The starting design is an 85-residue helical minibinder, and its target is a hydrogenase maturation protease from an Acidimicrobiia bacterium, possibly a single domain of that protein.

Target sequence: MGETAVVCVGNPARSDDGVGSLIAEELSRSPVPVPVHRCNGEPGELLDLWRHLDRVILVDAVVTGRSEPGTVHVLHAGSEPLPVVSHASSHGIGVPESIELARSLQQLPGDVRLVGIEAGSLEAGTELTPAVRAAIPDAVAQILAEIEDA

Starting design: NASREAYEEIVEYARERLEDEGFIERVREEVAEELGEEGADLFERYVRRRKLRGLVELFRKSKSPEARALLFFIIRILLLVKKNQ

Here is the predicted structure of the unmutated complex.
């Protein structure tokens, strides 16, 4: 396995869209054998972060409408587009769109994984909903599995 | 350098903990208390076979704070060992 990194995406000022920042903080409390980056979701920054990686593990709030808030999804987008997944991040271009942009530019890592946490609220504010806050340990454990998985 | 040496010590500690039969048995007992002998047998198999994904599945199924803390610790140290083989 070549280079792998985790990229935690989110906006801490938008309720559950801040979950990626808290997950990054939790990951920093102990050694993790790969780099962990924070990102607000801006496409250029994402492309720069992942351009030389073999695997990128993206962590972000998602809104699918099909699962309870706090549900932890694992989605793969290497050679194929992500399935129908609504992004929960900033207005405009989200993570799925940034993935497709990178694919069209041949700058997408061959192995792209999204650990998505179903959001309950994206209203202005810094507080996570209880369900999303409670999901953080499960999301962190899942990220560790994705770092290891061949 | 000092950062690399500290990291290597943590990896070696992780290896020693995974080989510590008393510690592994303690984790097995906590899993058995919550998830029964079936769960404990899965835990033991996943640790022996170095199956991180299986341990994460057990962790996510567990509701006991004690079992979750021990399982999470196992997950973290197993990842370090596997990535530094």
């Amino acid at each position: 396995m070549g280079e792998t990194a985790v990229v935690c995406v989110g906006n801490p000022a938008r309720s559950d869209d801040g979950v990626g920042s808290l997950i990054a903080e939790e990951l920093s409390r102990s050694p993790v054998p790969v780099p962990v980056h924070r990102c607000n979701g801006e496409p250029g920054e994402l492309l720069d972060l992942w351009r030389h990686l073999d695997r990128v593990i993206l962590v972000d709030a998602v809104v699918t409408g099909r699962s309870e808030p706090g549900t932890v999804h694992v989605l793969h987008a290497g050679s194929e587009p992500l399935p129908v997944v609504s992004h929960a991040s900033s207005h405009g271009i989200g993570v799925p769109e940034s993935i497709e942009l990178a694919r069209s530019l041949q700058q997408l890592p061959g192995d792209v994984r999204l650990v998505g946490i179903e959001a309950g609220s994206l209203e202005a504010g810094t507080e996570l909903t209880p369900a999303v806050r409670a999901a953080i340990p499960d999301a962190v454990a899942q990220i560790l599995a994705e770092i290891e998985d061949a | 350098n000092a950062s690399r040496e500290a990291y290597e010590e943590i990896v070696e500690y992780a290896r020693e903990r995974l080989e510590d039969e008393g510690f592994i048995e303690r984790v097995r007992e906590e899993v058995a208390e919550e998830l029964g002998e079936e769960g404990a047998d899965l835990f033991e198999r996943y640790v022996r076979r170095r199956k991180l994904r299986g341990l994460v599945e057990l962790f996510r199924k567990s509701k006991s704070p004690e079992a979750r803390a021990l399982l999470f610790f196992i997950i973290r140290i197993l990842l370090l060992v596997k990535k530094n083989q």

The binder's fourth and fifth helices lie against the target's helix from P137 to E148. Binder residues V56, F59, F72, I75 and L79 cover its largely nonpolar face, while R53, R68 and K82 form salt bridges with the target's D149, D138 and E148, respectively. The target's loop from S30 to V34 meets the binder's first and fifth helices.

Nothing here comes from an assay: every structure and every effect on binding is a model's prediction. Each variant is built from, and compared with, the working design, meaning the best one so far.

## V56R

Does V56R undermine what the working design already does well against the target?

Prediction: Yes, severely, so V56 stays. The valine sits in the fourth helix against the target's A141, Q142 and A145. With arginine, the model finds no reliable placement for the binder. Alanines offer a shallow, nonpolar surface, which probably suits a long, charged side chain poorly.

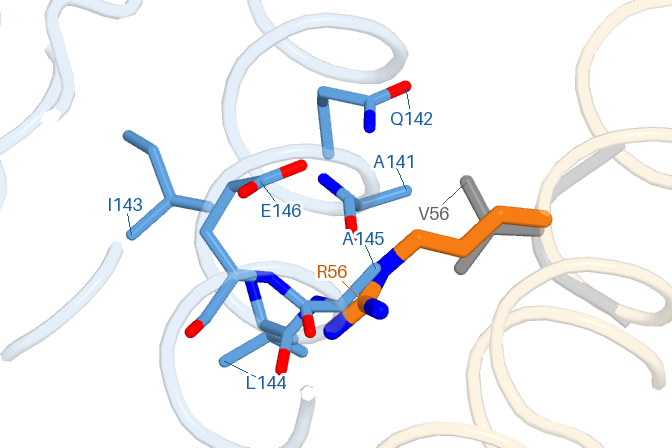
V56R overlaid on the earlier pose near target A141, Q142 and A145, with the old side chain gray, the new one orange and target residues blue. Throughout, dashed lines are the polar contacts of just the one model drawn; some don't hold up in repeat predictions, and the text doesn't count them.

## L52H

If L52H were the only difference from the working design, would binding remain the same?

Prediction: No, it would fall sharply, and the replacement is dropped. The binder's L52, also in the fourth helix, rests against the target's E148. Histidine leaves the docking uncertain, perhaps because a flat, polar ring cannot reproduce the fit of an aliphatic side chain.

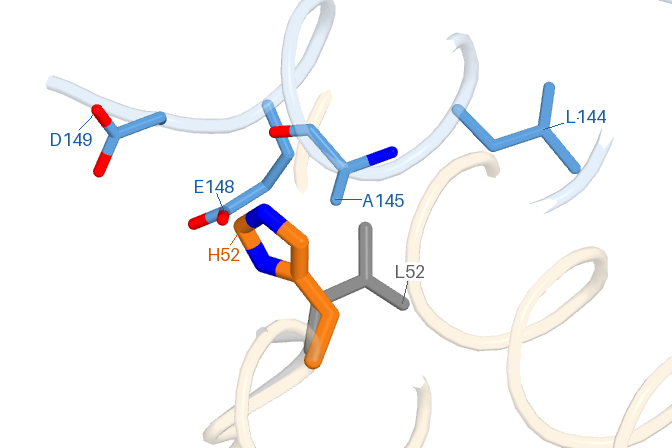
L52H overlaid on the earlier pose near target L144, A145, E148 and D149.

## R68K

R68K: keep or toss, binding-wise?

Prediction: Toss; binding worsens. R68, in the binder's fifth helix, forms a salt bridge with the target's D138. Lysine retains the charge, yet yields no dependable pose. Arginine's longer reach and its ability to donate several hydrogen bonds to a carboxylate may be what matters.

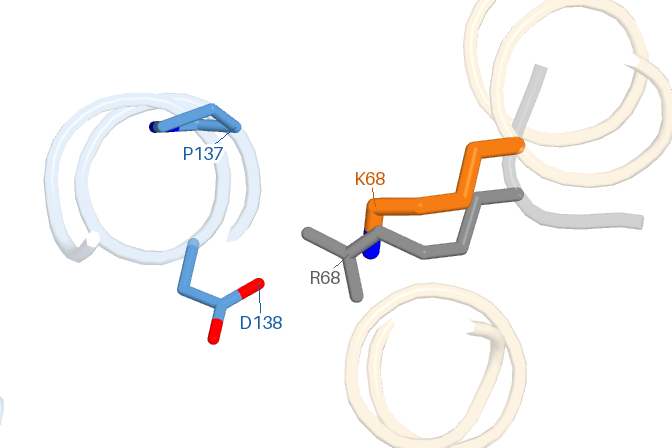
R68K beside target P137 and D138.

## L52R

Does L52R undercut the working design's hold on the target?

Prediction: Yes, badly, so L52 remains. An arginine might seem a natural partner for the target's acidic E148, which the leucine touches, but the complex becomes too uncertain to show any pairing. Together with histidine, this suggests that the position disfavors large polar side chains.

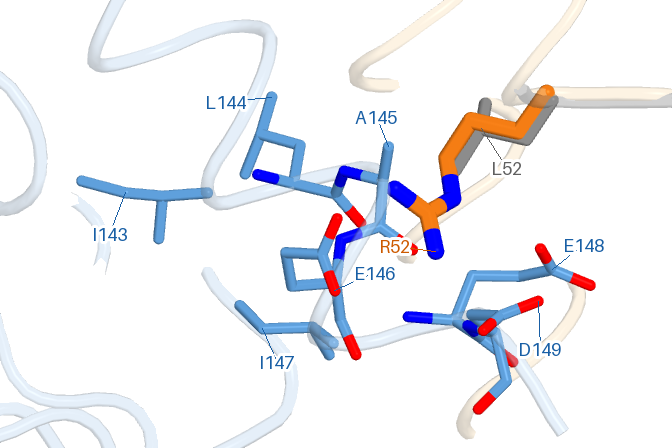
L52R overlaid on the earlier pose near target A145, E148 and D149.

## F59Y

If F59Y were the only change, would binding stay the same?

Prediction: No, it would decrease greatly, and F59 is retained. This fourth-helix ring lies against the target's P137 and A141. Tyrosine adds just a hydroxyl, yet the binder no longer docks convincingly. The hydroxyl may lack either room or a hydrogen-bonding partner on this nonpolar patch.

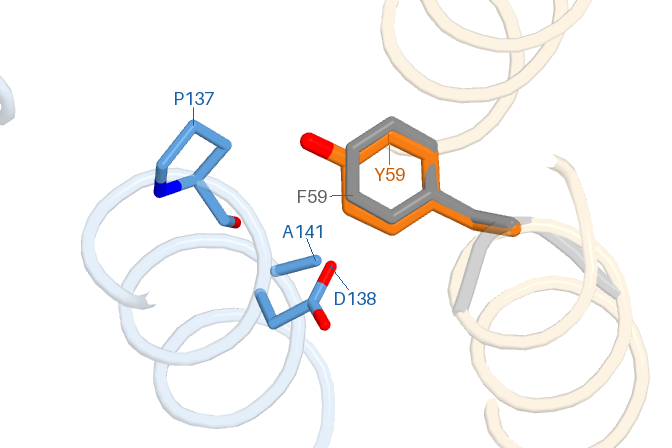
F59Y overlaid on the earlier pose near target P137, D138 and A141.

## Y7L, V56Y and R76S

Y7L, V56Y and R76S together: keep or toss?

Prediction: Toss; binding worsens. In the working design, Y7 touches the target's P31, V56 meets A141, Q142 and A145, and R76 hydrogen-bonds to the backbone of the target's S30. The variant has no trustworthy pose. It shortens side chains facing the target's loop while enlarging one facing its helix, and the loss cannot be assigned to any single replacement.

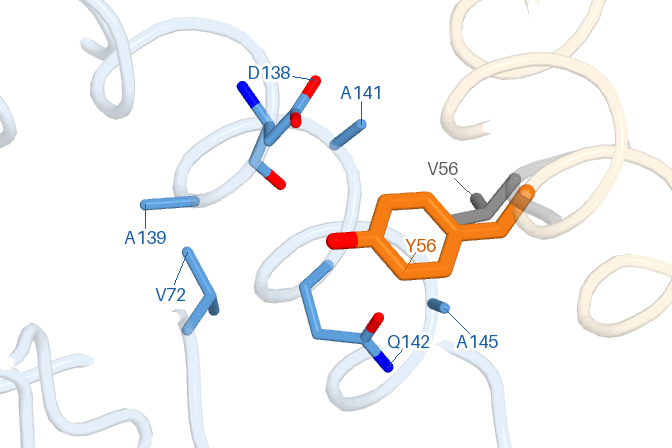
V56Y overlaid on the earlier pose near target D138, A141, Q142 and A145.

## R53M

Does R53M undermine what the working design does well?

Prediction: Yes, heavily, so R53 stays. This fourth-helix arginine forms a salt bridge with the target's D149. Methionine is long and flexible but uncharged, and with it the binder's position is unresolved. Positive charge appears valuable beside this acidic stretch of the target.

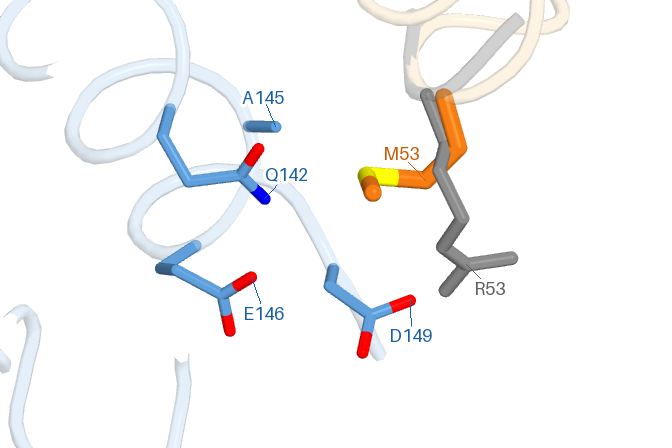
R53M overlaid on the earlier pose near target A145, E146 and D149.

## F59Q

With F59Q as the only difference, would binding remain the same?

Prediction: No, it would drop steeply, and the variant is set aside. Glutamine puts a polar amide where the phenyl ring covers the target's P137 and A141, and no credible complex emerges. Both replacements tried here add polarity, which points to a preference for a fully nonpolar side chain.

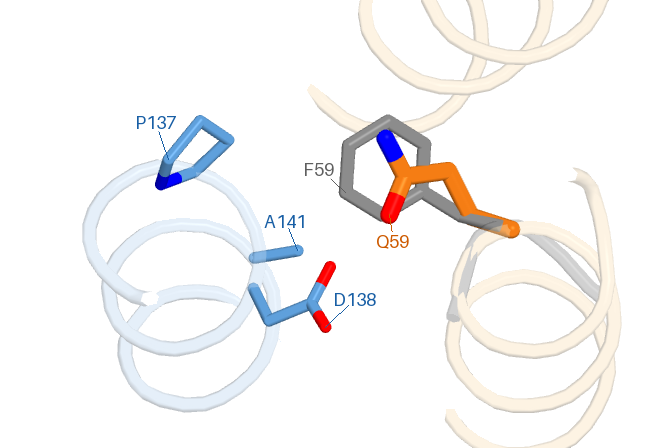
F59Q overlaid on the earlier pose near target P137, D138 and A141.

## L52I

L52I: keep or toss, as far as binding goes?

Prediction: Either; binding is about the same, and the working design keeps L52. Isoleucine preserves the contact with the target's E148 and also reaches A145, without a clear benefit. Unlike histidine and arginine, it matches leucine in size and nonpolar character, which probably explains why it is tolerated.

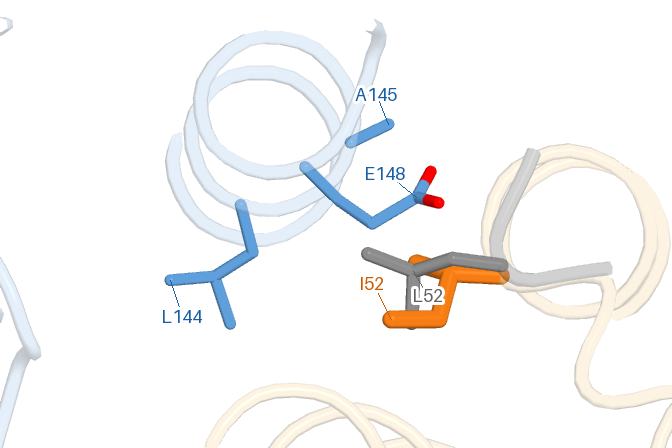
L52I beside target L144, A145 and E148.

## K83F

Does K83F weaken the working design's grip on the target?

Prediction: No, it strengthens it, and this variant becomes the working design. Near the end of the binder's fifth helix, K83 touches the target's P33 and I147 and hydrogen-bonds to the I147 backbone. Phenylalanine gives up that bond, stays against both residues and also meets E148. A broad nonpolar ring plausibly covers proline and isoleucine well enough to outweigh the lost bond.

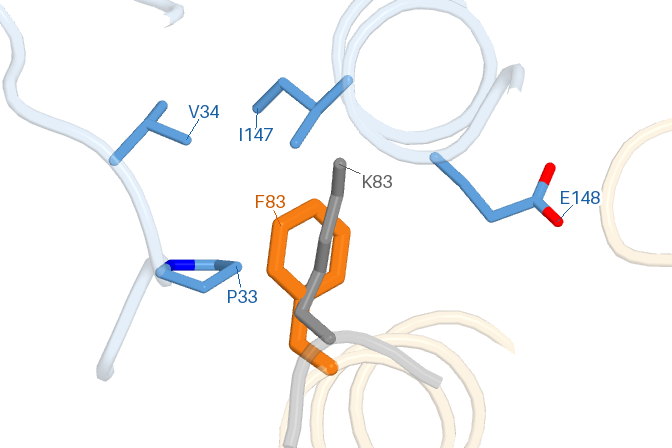
K83F beside target P33, V34, I147 and E148.

## L52V

If L52V were the only difference from the working design, would binding be unchanged?

Prediction: No, it would increase, so V52 is carried forward alongside F83. Valine keeps leucine's contact with the target's E148, and backbone hydrogen bonds now link both V52 and R53 of the binder to that residue.

Elsewhere, the binder's R53 gains contact with A145 and its R60 with the target's V72, while R53 no longer rests against D149 and F83 no longer touches E148. The shorter side chain may let the fourth helix settle closer. That would fit isoleucine making no difference and the larger, polar residues faring badly.

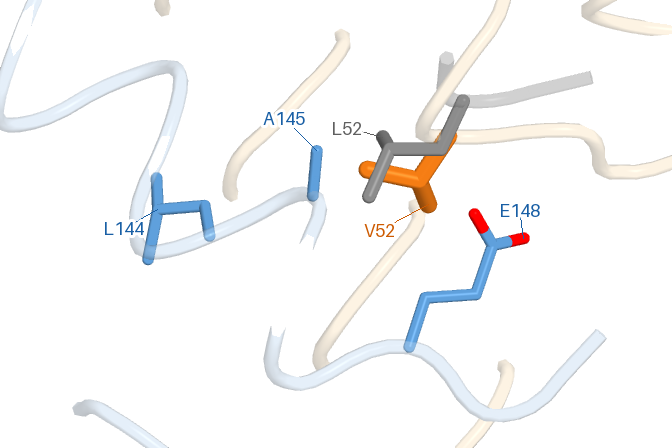
L52V beside target L144, A145 and E148.

## E8R, V52L and F83K

E8R, V52L and F83K as a set: keep or toss?

Prediction: Toss; binding worsens greatly. The variant cannot be placed with confidence. It removes the valine associated with backbone bonding to the target's E148 and the ring that covers P33 and I147, while reversing the charge at binder position 8, which has no stable target contact. Undoing the earlier gains probably contributes, but an effect of E8R cannot be excluded.

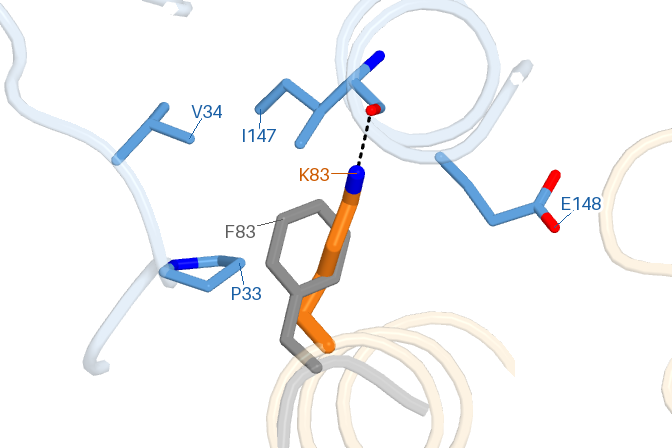
F83K beside target P33, V34, I147 and E148.

## R60M

Does R60M undermine what the working design already does well?

Prediction: Yes, it does, so R60 stays. This fourth-helix arginine touches the target's V72 and D138 and hydrogen-bonds to Q142. Methionine keeps only the D138 contact, and the backbone bond between the binder's V52 and the target's E148 also disappears.

The binder's R53 regains contact with D149 and its R76 bonds to the backbone of the target's L27, but these evidently do not compensate. The position seems to need a hydrogen-bond donor as well as length.

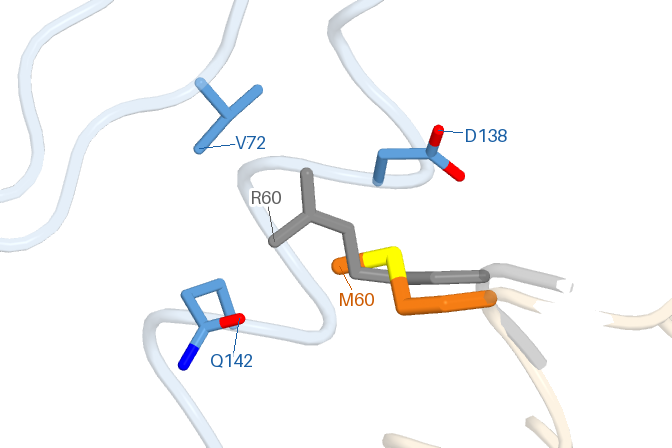
R60M beside target V72, D138 and Q142.

## E9R

If E9R were the only change, would binding remain the same?

Prediction: Yes, roughly, and the working design keeps E9. Neither glutamate nor arginine at this first-helix position makes lasting contact with the target, so the charge reversal probably has little to act on.

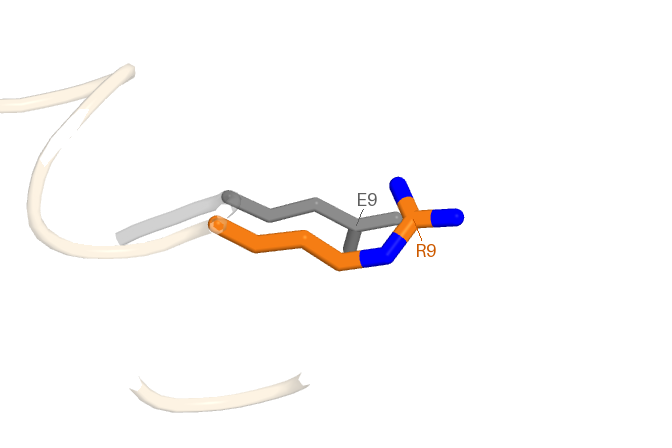
E9R, with no target residue close enough to be drawn.

## V56L

V56L: keep or toss, binding-wise?

Prediction: Toss; binding worsens sharply. Leucine is nonpolar like the valine that faces the target's A141, Q142 and A145, yet the model cannot settle on a pose. Every replacement tried at this position is larger than valine and appears in a poorer variant, so limited room is a likely explanation.

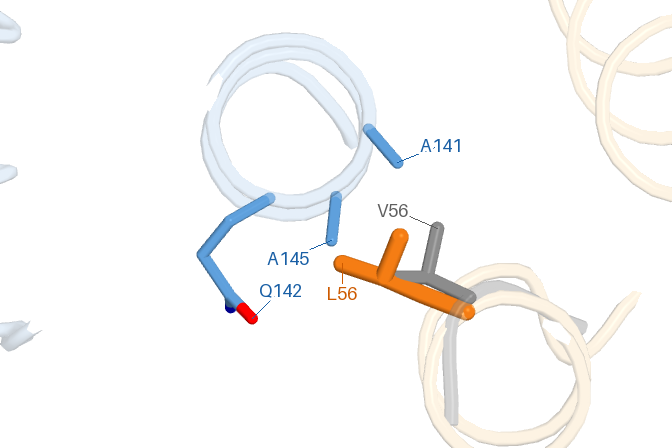
V56L overlaid on the earlier pose near target A141, Q142 and A145.

## A6E, G39Y and F72M

Do A6E, G39Y and F72M together undermine the working design's hold on the target?

Prediction: No, they build on it, and all three are carried forward. Binder positions 6 and 39, in the first and third helices, have no persistent target contact before or after. In the fifth helix, F72 touches the target's V140, A141 and L144, whereas M72 meets just V140 and A141.

The binder's R76 now lies against the target's L27 and hydrogen-bonds to the backbones of E26 and L27, while its R60 loses contact with the target's V72 and D138. Flexible methionine might allow this shift, but the other replacements could act through the binder's fold, so none earns individual credit.

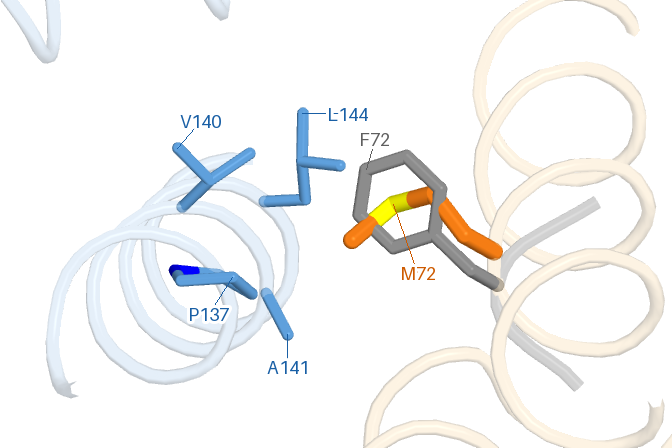
F72M beside target P137, V140, A141 and L144.

## The overall best design

The best design carries A6E, G39Y, L52V, F72M and K83F. It is predicted to bind far better than the starting design, with a confidently modelled interface.

Final sequence: NASREEYEEIVEYARERLEDEGFIERVREEVAEELGEEYADLFERYVRRRKVRGLVELFRKSKSPEARALLMFIIRILLLVKFNQ

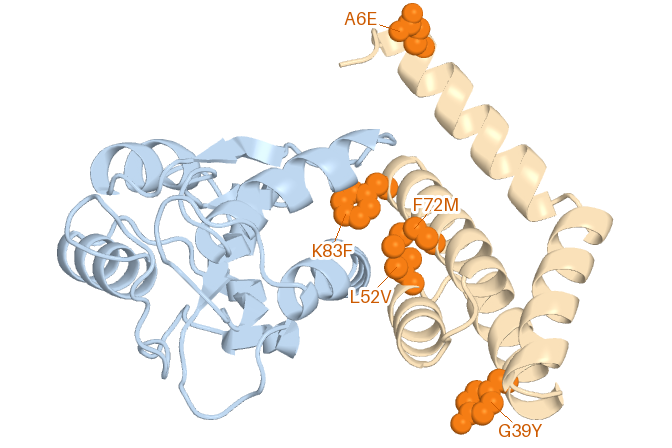
The whole final complex, with the target pale blue, the binder pale orange and side chains that differ from the start shown as orange spheres.

## What this target wants from a binder

The predictions favor closely fitted nonpolar side chains along the target's P137 to E148 helix: valine at binder positions 52 and 56, and phenylalanine at 59. They also favor phenylalanine at 83, against the target's P33, V34 and I147. The binder's M72, I75 and L79 complete this surface, and its Y7, I10 and L80 cover the target's P31, though none of these is tested alone.

Around that core, the predictions favor arginines: R53 for salt bridges to the target's E146 and D149, despite the like charge of its nearby R113; R60 for a hydrogen bond to Q142; and R68 for a salt bridge to D138. The best design also bonds R76 to the target's backbone at E26, L27 and S30, and pairs K82 with E148.

The changes to avoid, according to the model, are extra bulk at binder position 56, large polar residues at 52, polar groups at 59, methionine at 53 or 60, and lysine at 68. Even a replacement that looks conservative can carry a large predicted cost on this surface.